A binder at this site on the Imm33-like domain-containing protein from Paraburkholderia faces a mixed surface. Its β-strands carry aromatic and aliphatic side chains among acidic and polar ones, so covering the greasy parts also means accommodating nearby charges and backbone groups. The binder here is a nanobody, numbered sequentially like the target, with no antibody numbering scheme. All structures and binding effects below are computed, and none has been tested experimentally.

Target: MKNKSDTLEDLQKETCRKYDLSAIAPEGTVAVALDTIGKFPIYGERVALKDGEEVSWFFHCKSFFSKVDSYKSVQTEQLKDILPAASKFLGLPHGSGFVLDAEGNEQVWAIQNGAMGVRVQSHI

Starting nanobody: QVQLVESGGGLVQVGGSLRLSCVVSGSVSSLELMGWYRQAPGKRREMVADIRDDGDTDYAGSVKGRFTISRDNAKKTSYLQMNNVKPEDTGVYYCRLNSGWVYWGQGTQVTVSS

Co-folded model of the target and the binder:
């Protein structure tokens, strides 16, 4: 029986490799706008951590303001149960983000060498 | 093809004012959320302000009371009015559009001089 952690880590590395990014392990806690779950597109953004901060990932679905009060802390291991399609992106480096639509098309942005790179990939 | 083009950046004296514009060209399904982000050298990119299609706004605490975001839907344009600028406002300002996908502008430099 495979460890879920090992399988997810491999998927995160593969996703990052697809965009020429090195995977960075997620923190143990992420922020999720739980009242938006079940809608599309799925948005994720990974912000740089300031001193003392423990949460870099912010997820929401469908367009809305990213108000702090809307996000709830969730254990990263639980993201598979709450927002499974987002789990493969957890390794994106700080400063990155993604959009995933209902058809499986995705967009990833990241800063590389001081410039914003945006890539779009259609579903298979 | 969607493009976001910032303009209005440049040199401004401490305490002065500057207005940034971001024009969206190309076909988009909606102008759901328009925003401005900034990045200073050696700092993380941070949200400055955003404005929803219903007019609701949000601001970073560091700019509240000094900056005002607005939009002109007919011109597909967002504006960032920067008043009483400070040295810490120096950086590259990026406009952003959420319209299903996320679109970014190329950035415009703002430099606050004493």
């Amino acid at each position: 029986m495979k460890n879920k952690s090992d399988t997810l880590e491999d998927l995160q590395k593969e996703t990052c490799r697809k965009y020429d990014l090195s995977a960075i392990a997620p923190e143990g806690t992420v922020a999720v706008a739980l009242d938006t779950i079940g809608k599309f597109p799925i948005y994720g953004e990974r912000v740089a951590l300031k001193d003392g901060e423990e949460v870099s990932w912010f997820f929401h679905c469908k367009s809305f303001f990213s108000k702090v009060d809307s996000y709830k802390s969730v254990q990263t291991e639980q993201l598979k149960d709450i927002l499974p399609a987002a789990s493969k992106f957890l390794g994106l480096p700080h400063g990155s983000g993604f959009v995933l639509d209902a058809e499986g098309n995705e967009q990833v942005w990241a800063i590389q060498n001081g410039a914003m790179g945006v890539r779009v990939q259609s579903h298979i | 093809q969607v493009q976001l083009v910032e303009s209005g950046g440049g040199l401004v004296q401490v305490g002065g004012s500057l207005r940034l514009s971001c024009v969206v060209s190309g076909s988009v399904s909606s102008l759901e959320l328009m925003g401005w982000y900034r990045q200073a050298p050696g700092k993380r990119r941070e949200m400055v302000a955003d404005i929803r299609d219903d007019g609701d706004t949000d601001y970073a605490g560091s700019v509240k009371g000094r900056f005002t975001i607005s939009r002109d839907n007919a011109k597909k344009t967002s504006y960032l009015q920067m008043n009483n600028v400070k040295p810490e406002d120096t950086g590259v300002y990026y406009c952003r559009l959420n319209s299903g996908w996320v679109y970014w502008g190329q950035g415009t430099q703002v430099t606050v001089s004493s």

In the starting model, the binder's CDR3 lies along the target's strands, with R96 paired to target E45 and residues 100 to 102 touching target Y43, V99, Q107 and W109. From the framework, binder W104 meets target W109 and M116, while binder R44 forms a salt bridge with target E53.

## Variant 1: R96S and G100L

According to the prediction, this double CDR3 mutant binds far worse than the starting design. Binder R96 had a salt bridge to target E45, and G100 a backbone hydrogen bond to target Y43. Serine is too short and uncharged to replace the arginine, while leucine adds bulk where there was none. The model cannot place the variant reliably, and either mutation could be responsible.

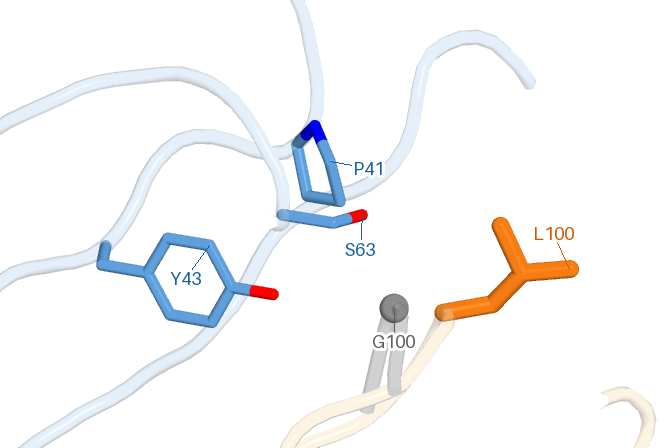
G100L near target P41, Y43 and S63, with the old side chain in gray, the new one in orange and target residues in blue. Here and below, any dashes link polar atoms that lie close in one sampled model; a bond that most other predictions lack is treated as absent in the text.

## Variant 2: D56L and R96E

This pair gives a large predicted loss of affinity, with no dependable binding geometry. Binder D56, in CDR2, had no persistent contact to lose. R96E, however, puts an acid where the partner of target E45 used to be, so charge repulsion is the likelier explanation.

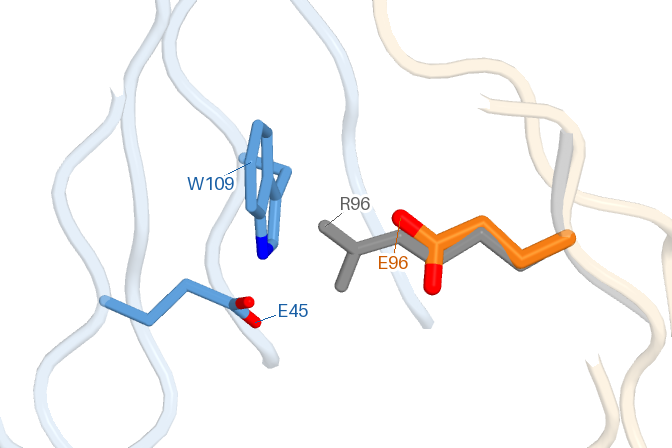
R96E near target E45 and W109, with the variant overlaid on the earlier design's pose.

## Variant 3: T57S and R96F

Predicted affinity goes down sharply with T57S and R96F, and the docking is again uncertain. T57S only trims a methyl group from a CDR2 residue with no regular target contact. Phenylalanine at binder position 96 offers bulk but no charge for target E45, which suggests that size cannot substitute for the salt bridge.

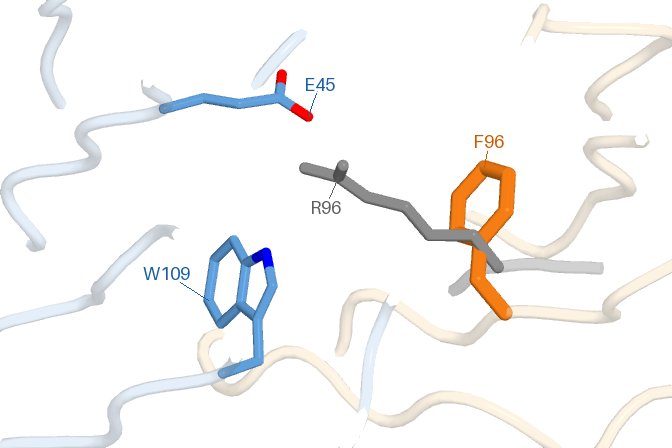
R96F near target E45 and W109.

## Variant 4: G100Q and W101Y

For this variant, we'd expect much weaker binding than the starting design's. Binder W101 had spread its indole over target V99, N105, E106 and Q107. Tyrosine is smaller, and glutamine next door may restrict the backbone that bonds to target Y43. No reliable complex emerges to tell these effects apart.

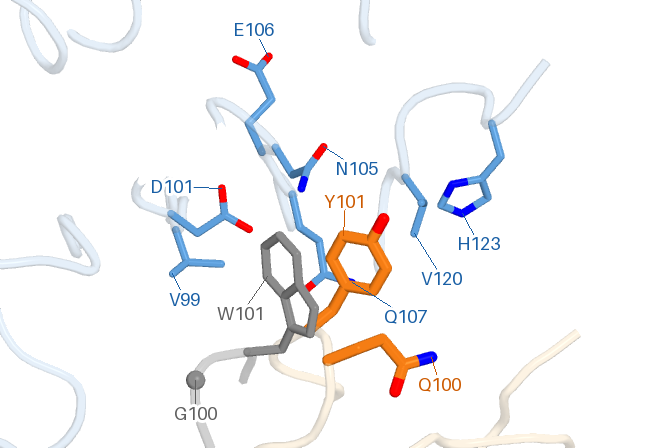
W101Y and G100Q near target V99, D101 and N105 to Q107.

## Variant 5: V102I

Applied to the starting design, V102I favors predicted binding. Like valine, the binder's isoleucine sits against target Y43, V99 and W109 and makes a backbone hydrogen bond to target Q107. Its extra carbon plausibly fills this hydrophobic patch better while keeping the β-branching that suits a strand. Elsewhere, binder N98 gains a hydrogen bond to target Y43, and binder R45 loses contact with target M116. This becomes the best design so far.

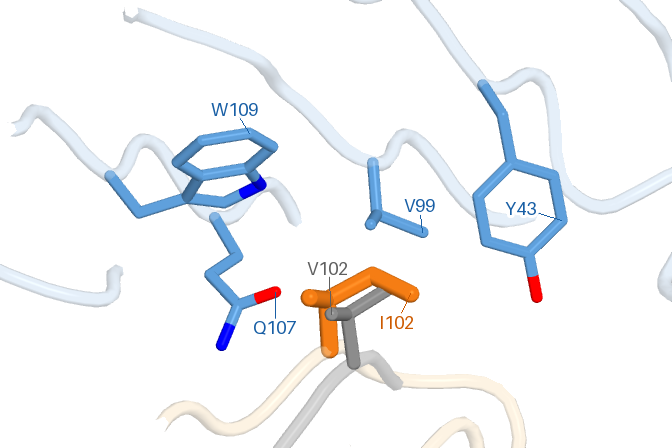
V102I among target Y43, V99, Q107 and W109.

## Variant 6: E32F and N98G

The model has this variant binding far worse than the best design so far, without a trustworthy placement. Binder E32, in CDR1, only grazed target S63, whereas N98 lay against target Y43 and hydrogen-bonded to it. Glycine removes that side chain and may loosen CDR3, though the new phenylalanine could also contribute.

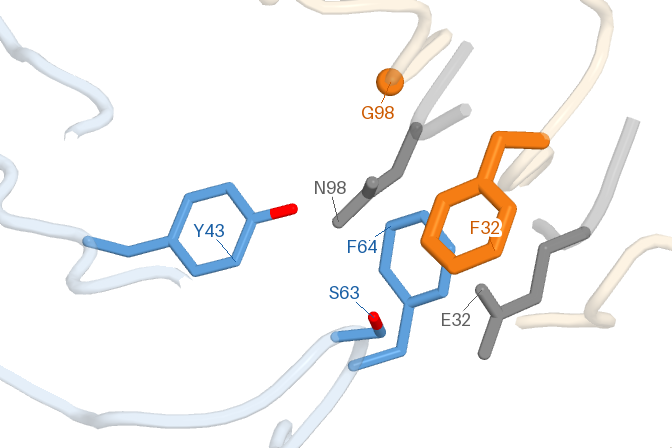
E32F and N98G near target Y43, S63 and F64.

## Variant 7: E32Q and R52F

These mutations bring a large drop in predicted affinity. Binder Q32 loses the faint contact with target S63, and F52 in CDR2 merely brushes target F65, which arginine had rested against. Binder R45 regains target M116. The new ring evidently finds no good aromatic pairing, but such modest contact changes don't explain the size of the loss.

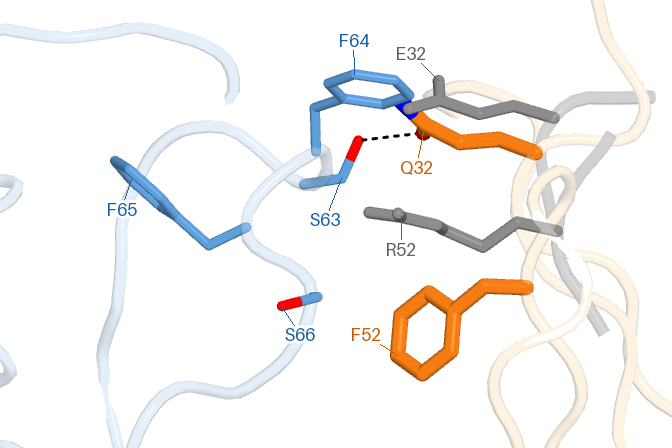
R52F and E32Q near target S63 to S66.

## Variant 8: R52W and I102F

Predicted affinity falls steeply for this pair, and the model settles on no reliable arrangement. Tryptophan replaces the binder arginine beside target F65, while phenylalanine replaces the isoleucine between target Y43, V99 and W109. A rigid ring may be too large for that second spot, but its effect isn't isolated.

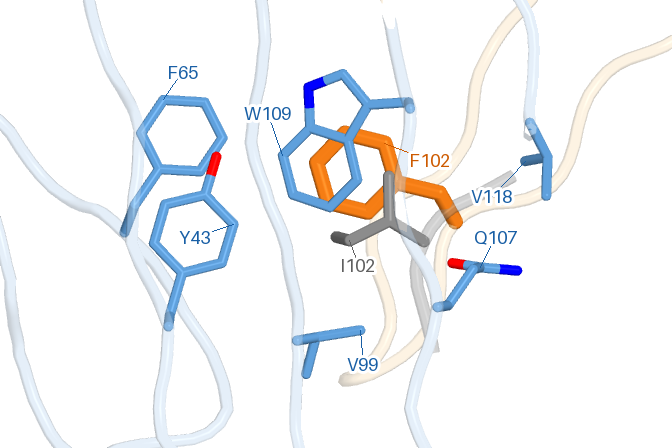
I102F near target Y43, V99, Q107 and W109.

## Variant 9: D50T and G100K

Here we'd expect stronger binding than for the best design so far. Binder K100 keeps the backbone hydrogen bond to target Y43, lies along target P41 and D101, and forms a salt bridge with that aspartate. Lysine suits this spot, offering a hydrocarbon stem for the proline and a charged tip for the acid.

The binder also repositions, losing the bond from its N98 to target Y43 and the contact from its I102 to target V99. Binder position 50, in CDR2, has no lasting contact before or after, so the lysine is the more obvious source of the gain, though D50T could help indirectly. Both mutations are carried forward with V102I.

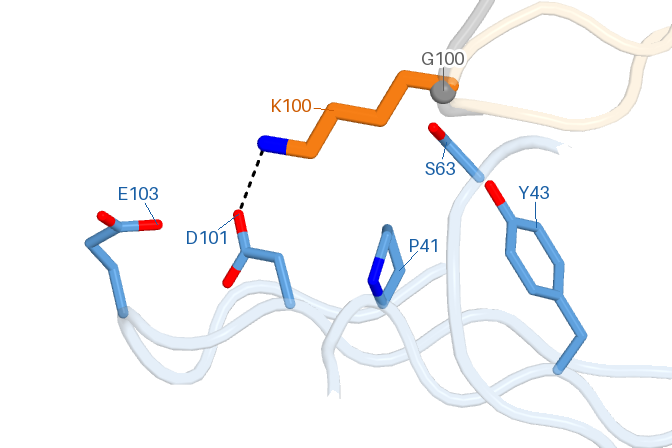
G100K near target P41, Y43, D101 and E103.

## Variant 10: E32D and S99G

Applied to the best design so far, this pair is roughly neutral for predicted binding. Binder E32 had touched target S63 and F64 and hydrogen-bonded to the F64 backbone, while the shorter aspartate meets target F65 instead. Binder position 99 makes only glancing contacts either way. Binder D56 gains a salt bridge to target K67, and binder N98 and I102 reach target F64. These exchanges seem to cancel, and neither mutation is kept.

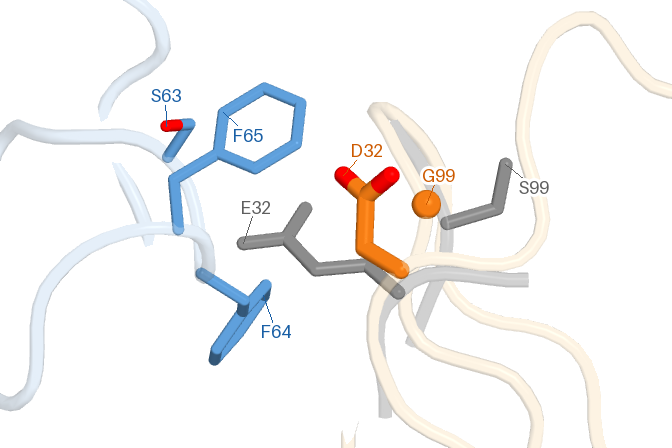
E32D and S99G beside target S63, F64 and F65.

## Variant 11: R52N and W101R

According to the prediction, this variant binds far worse, and its placement is unresolved. Binder R52 had contacted target F64, and W101 covered target V99, D101 and N105 to Q107. The acids there might seem to invite arginine, but it probably cannot replace the indole's broad surface. R52N may share the blame.

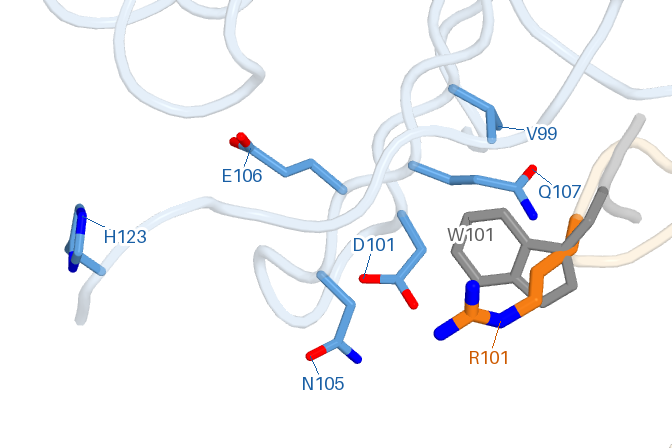
W101R near target V99, D101 and N105 to Q107.

## Variant 12: W101L

W101L alone causes a large predicted loss, leaving no convincing complex. Leucine is hydrophobic but much smaller than the binder tryptophan that stretched from target V99 to Q107. Together with the tyrosine and arginine variants, this suggests that the position needs a large, flat ring system.

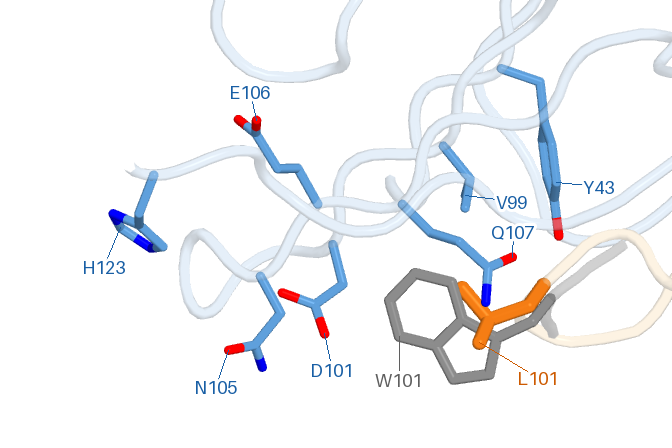
W101L near target V99, D101 and N105 to Q107.

## Variant 13: D58F and I102V

Predicted affinity stays about the same with these mutations. In CDR2, binder position 58 trades target K67 for S66. Valine at binder position 102 keeps target W109 and the backbone bond to Q107 but exchanges Y43 for F64, which binder L33 and N98 also reach. Isoleucine's earlier advantage may depend on context or be offset by D58F. The best design so far is unchanged.

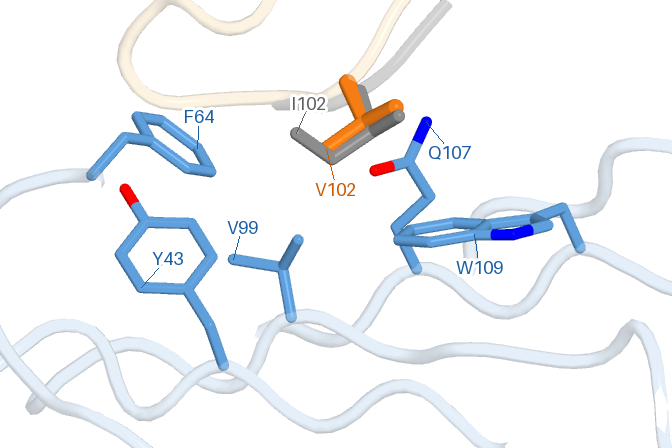
I102V near target Y43, F64, V99, Q107 and W109.

## Variant 14: R96V and I102K

For this variant, we'd expect far weaker binding, and the model finds no dependable fit. Valine cannot maintain the binder's salt bridge to target E45, and lysine brings a charge to the hydrophobic patch at target Y43 and W109. Either could be enough.

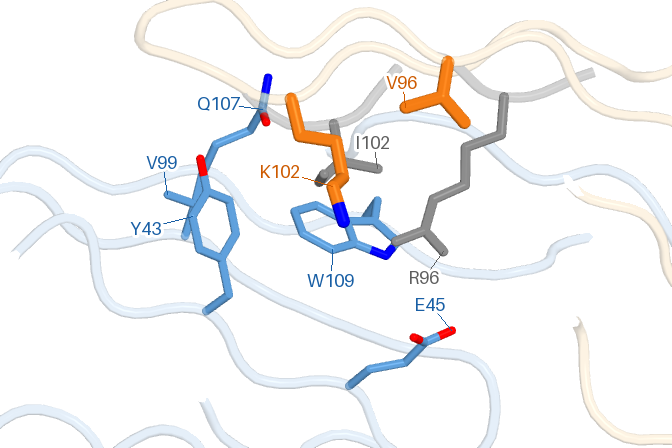
I102K and R96V near target Y43, E45, V99 and W109.

## Variant 15: E32F and K100L

Applied to the best design so far, this pair disfavors predicted binding. Binder L100 retains target P41 and the backbone bond to Y43 but loses D101 and its salt bridge. Binder F32 touches target F64 and F65, giving up the hydrogen bond to the F64 backbone. The lost polar interactions plausibly account for the decline. Since leucine fits here, R96S looks like the larger problem in variant 1.

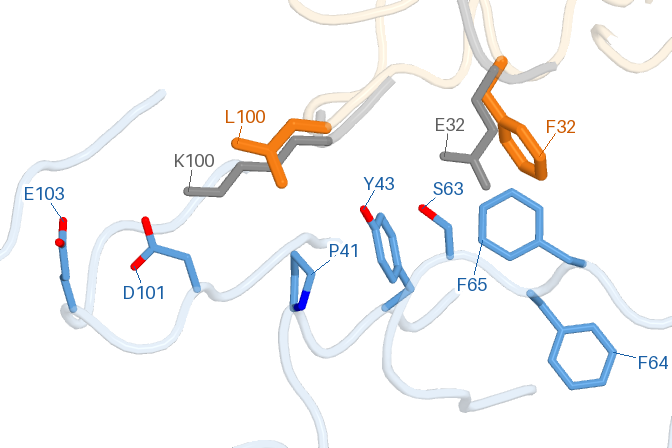
K100L and E32F near target P41, Y43, F64, F65 and D101.

## Variant 16: I102L and Y103H

The prediction has this variant binding far worse, with the binder sitting differently. Binder L102 keeps target Y43, W109 and the backbone bond to Q107, and even adds V99. Neither tyrosine nor histidine at binder position 103 makes a regular contact. The contacts don't explain the loss, though losing β-branching or altering the neighboring ring could disturb CDR3.

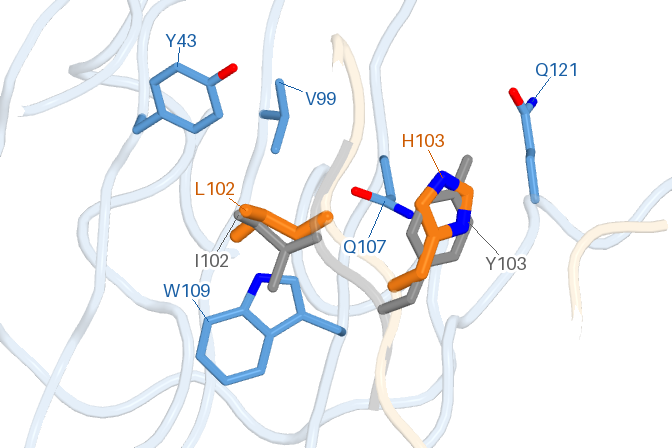
I102L and Y103H near target Y43, V99, Q107, W109 and Q121.

## Variant 17: R52P and N98D

This pair gives a predicted gain in affinity. Binder P52 gives up arginine's contact with target F64, and binder position 98 has no consistent contact before or after. The nanobody reorients, bringing its framework Y94 and W104 against target I111. The benefit is probably indirect, perhaps through loop shape, and can't be assigned to either mutation alone. Both are kept.

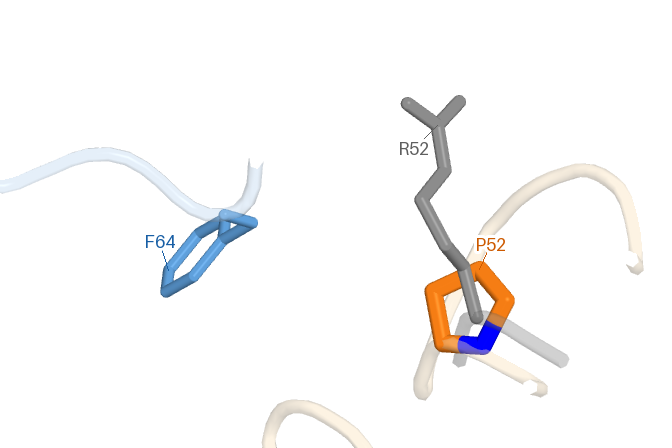
R52P near target F64.

## What the target wants

The best design overall is variant 17, carrying D50T, R52P, N98D, G100K and V102I. It is predicted to bind far better than the starting nanobody, with a confidently modeled interface.

Final nanobody: QVQLVESGGGLVQVGGSLRLSCVVSGSVSSLELMGWYRQAPGKRREMVATIPDDGDTDYAGSVKGRFTISRDNAKKTSYLQMNNVKPEDTGVYYCRLDSKWIYWGQGTQVTVSS

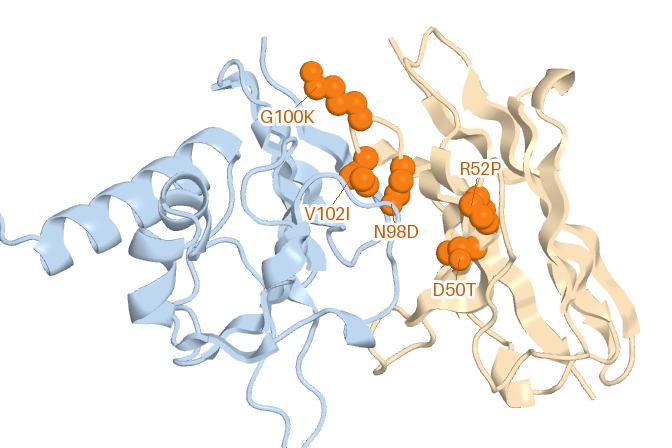
The whole final complex, with the target in pale blue, the binder in pale orange and side chains that differ from the start as orange spheres.

The predictions favor an interface centered on the binder's CDR3. Keep tryptophan at 101, where it covers target V99 and N105 to Q107. Keep arginine at 96 for target E45, since every replacement fares far worse, although always alongside a second mutation. Lysine at 100 suits target P41 and D101, and a β-branched hydrophobe at 102, isoleucine or perhaps valine, suits target Y43 and W109. The backbone at those two positions hydrogen-bonds to target Y43 and Q107.

The framework extends this core, with binder R45, Y94 and W104 around target I111, W104 also on target W109 and V118, and binder R44 paired with target E53 despite nearby K50. These positions were never varied, so their importance is inferred from contacts alone.

The predictions argue against shrinking binder position 101, removing the positive charge at 96 or 100, or putting a ring, a charge or even leucine at 102, though only the first is shown by a single mutation. Adding aromatics at binder positions 32, 52 or 58, near the target's S63 to K67 loop, brings no predicted gain in any combination tried.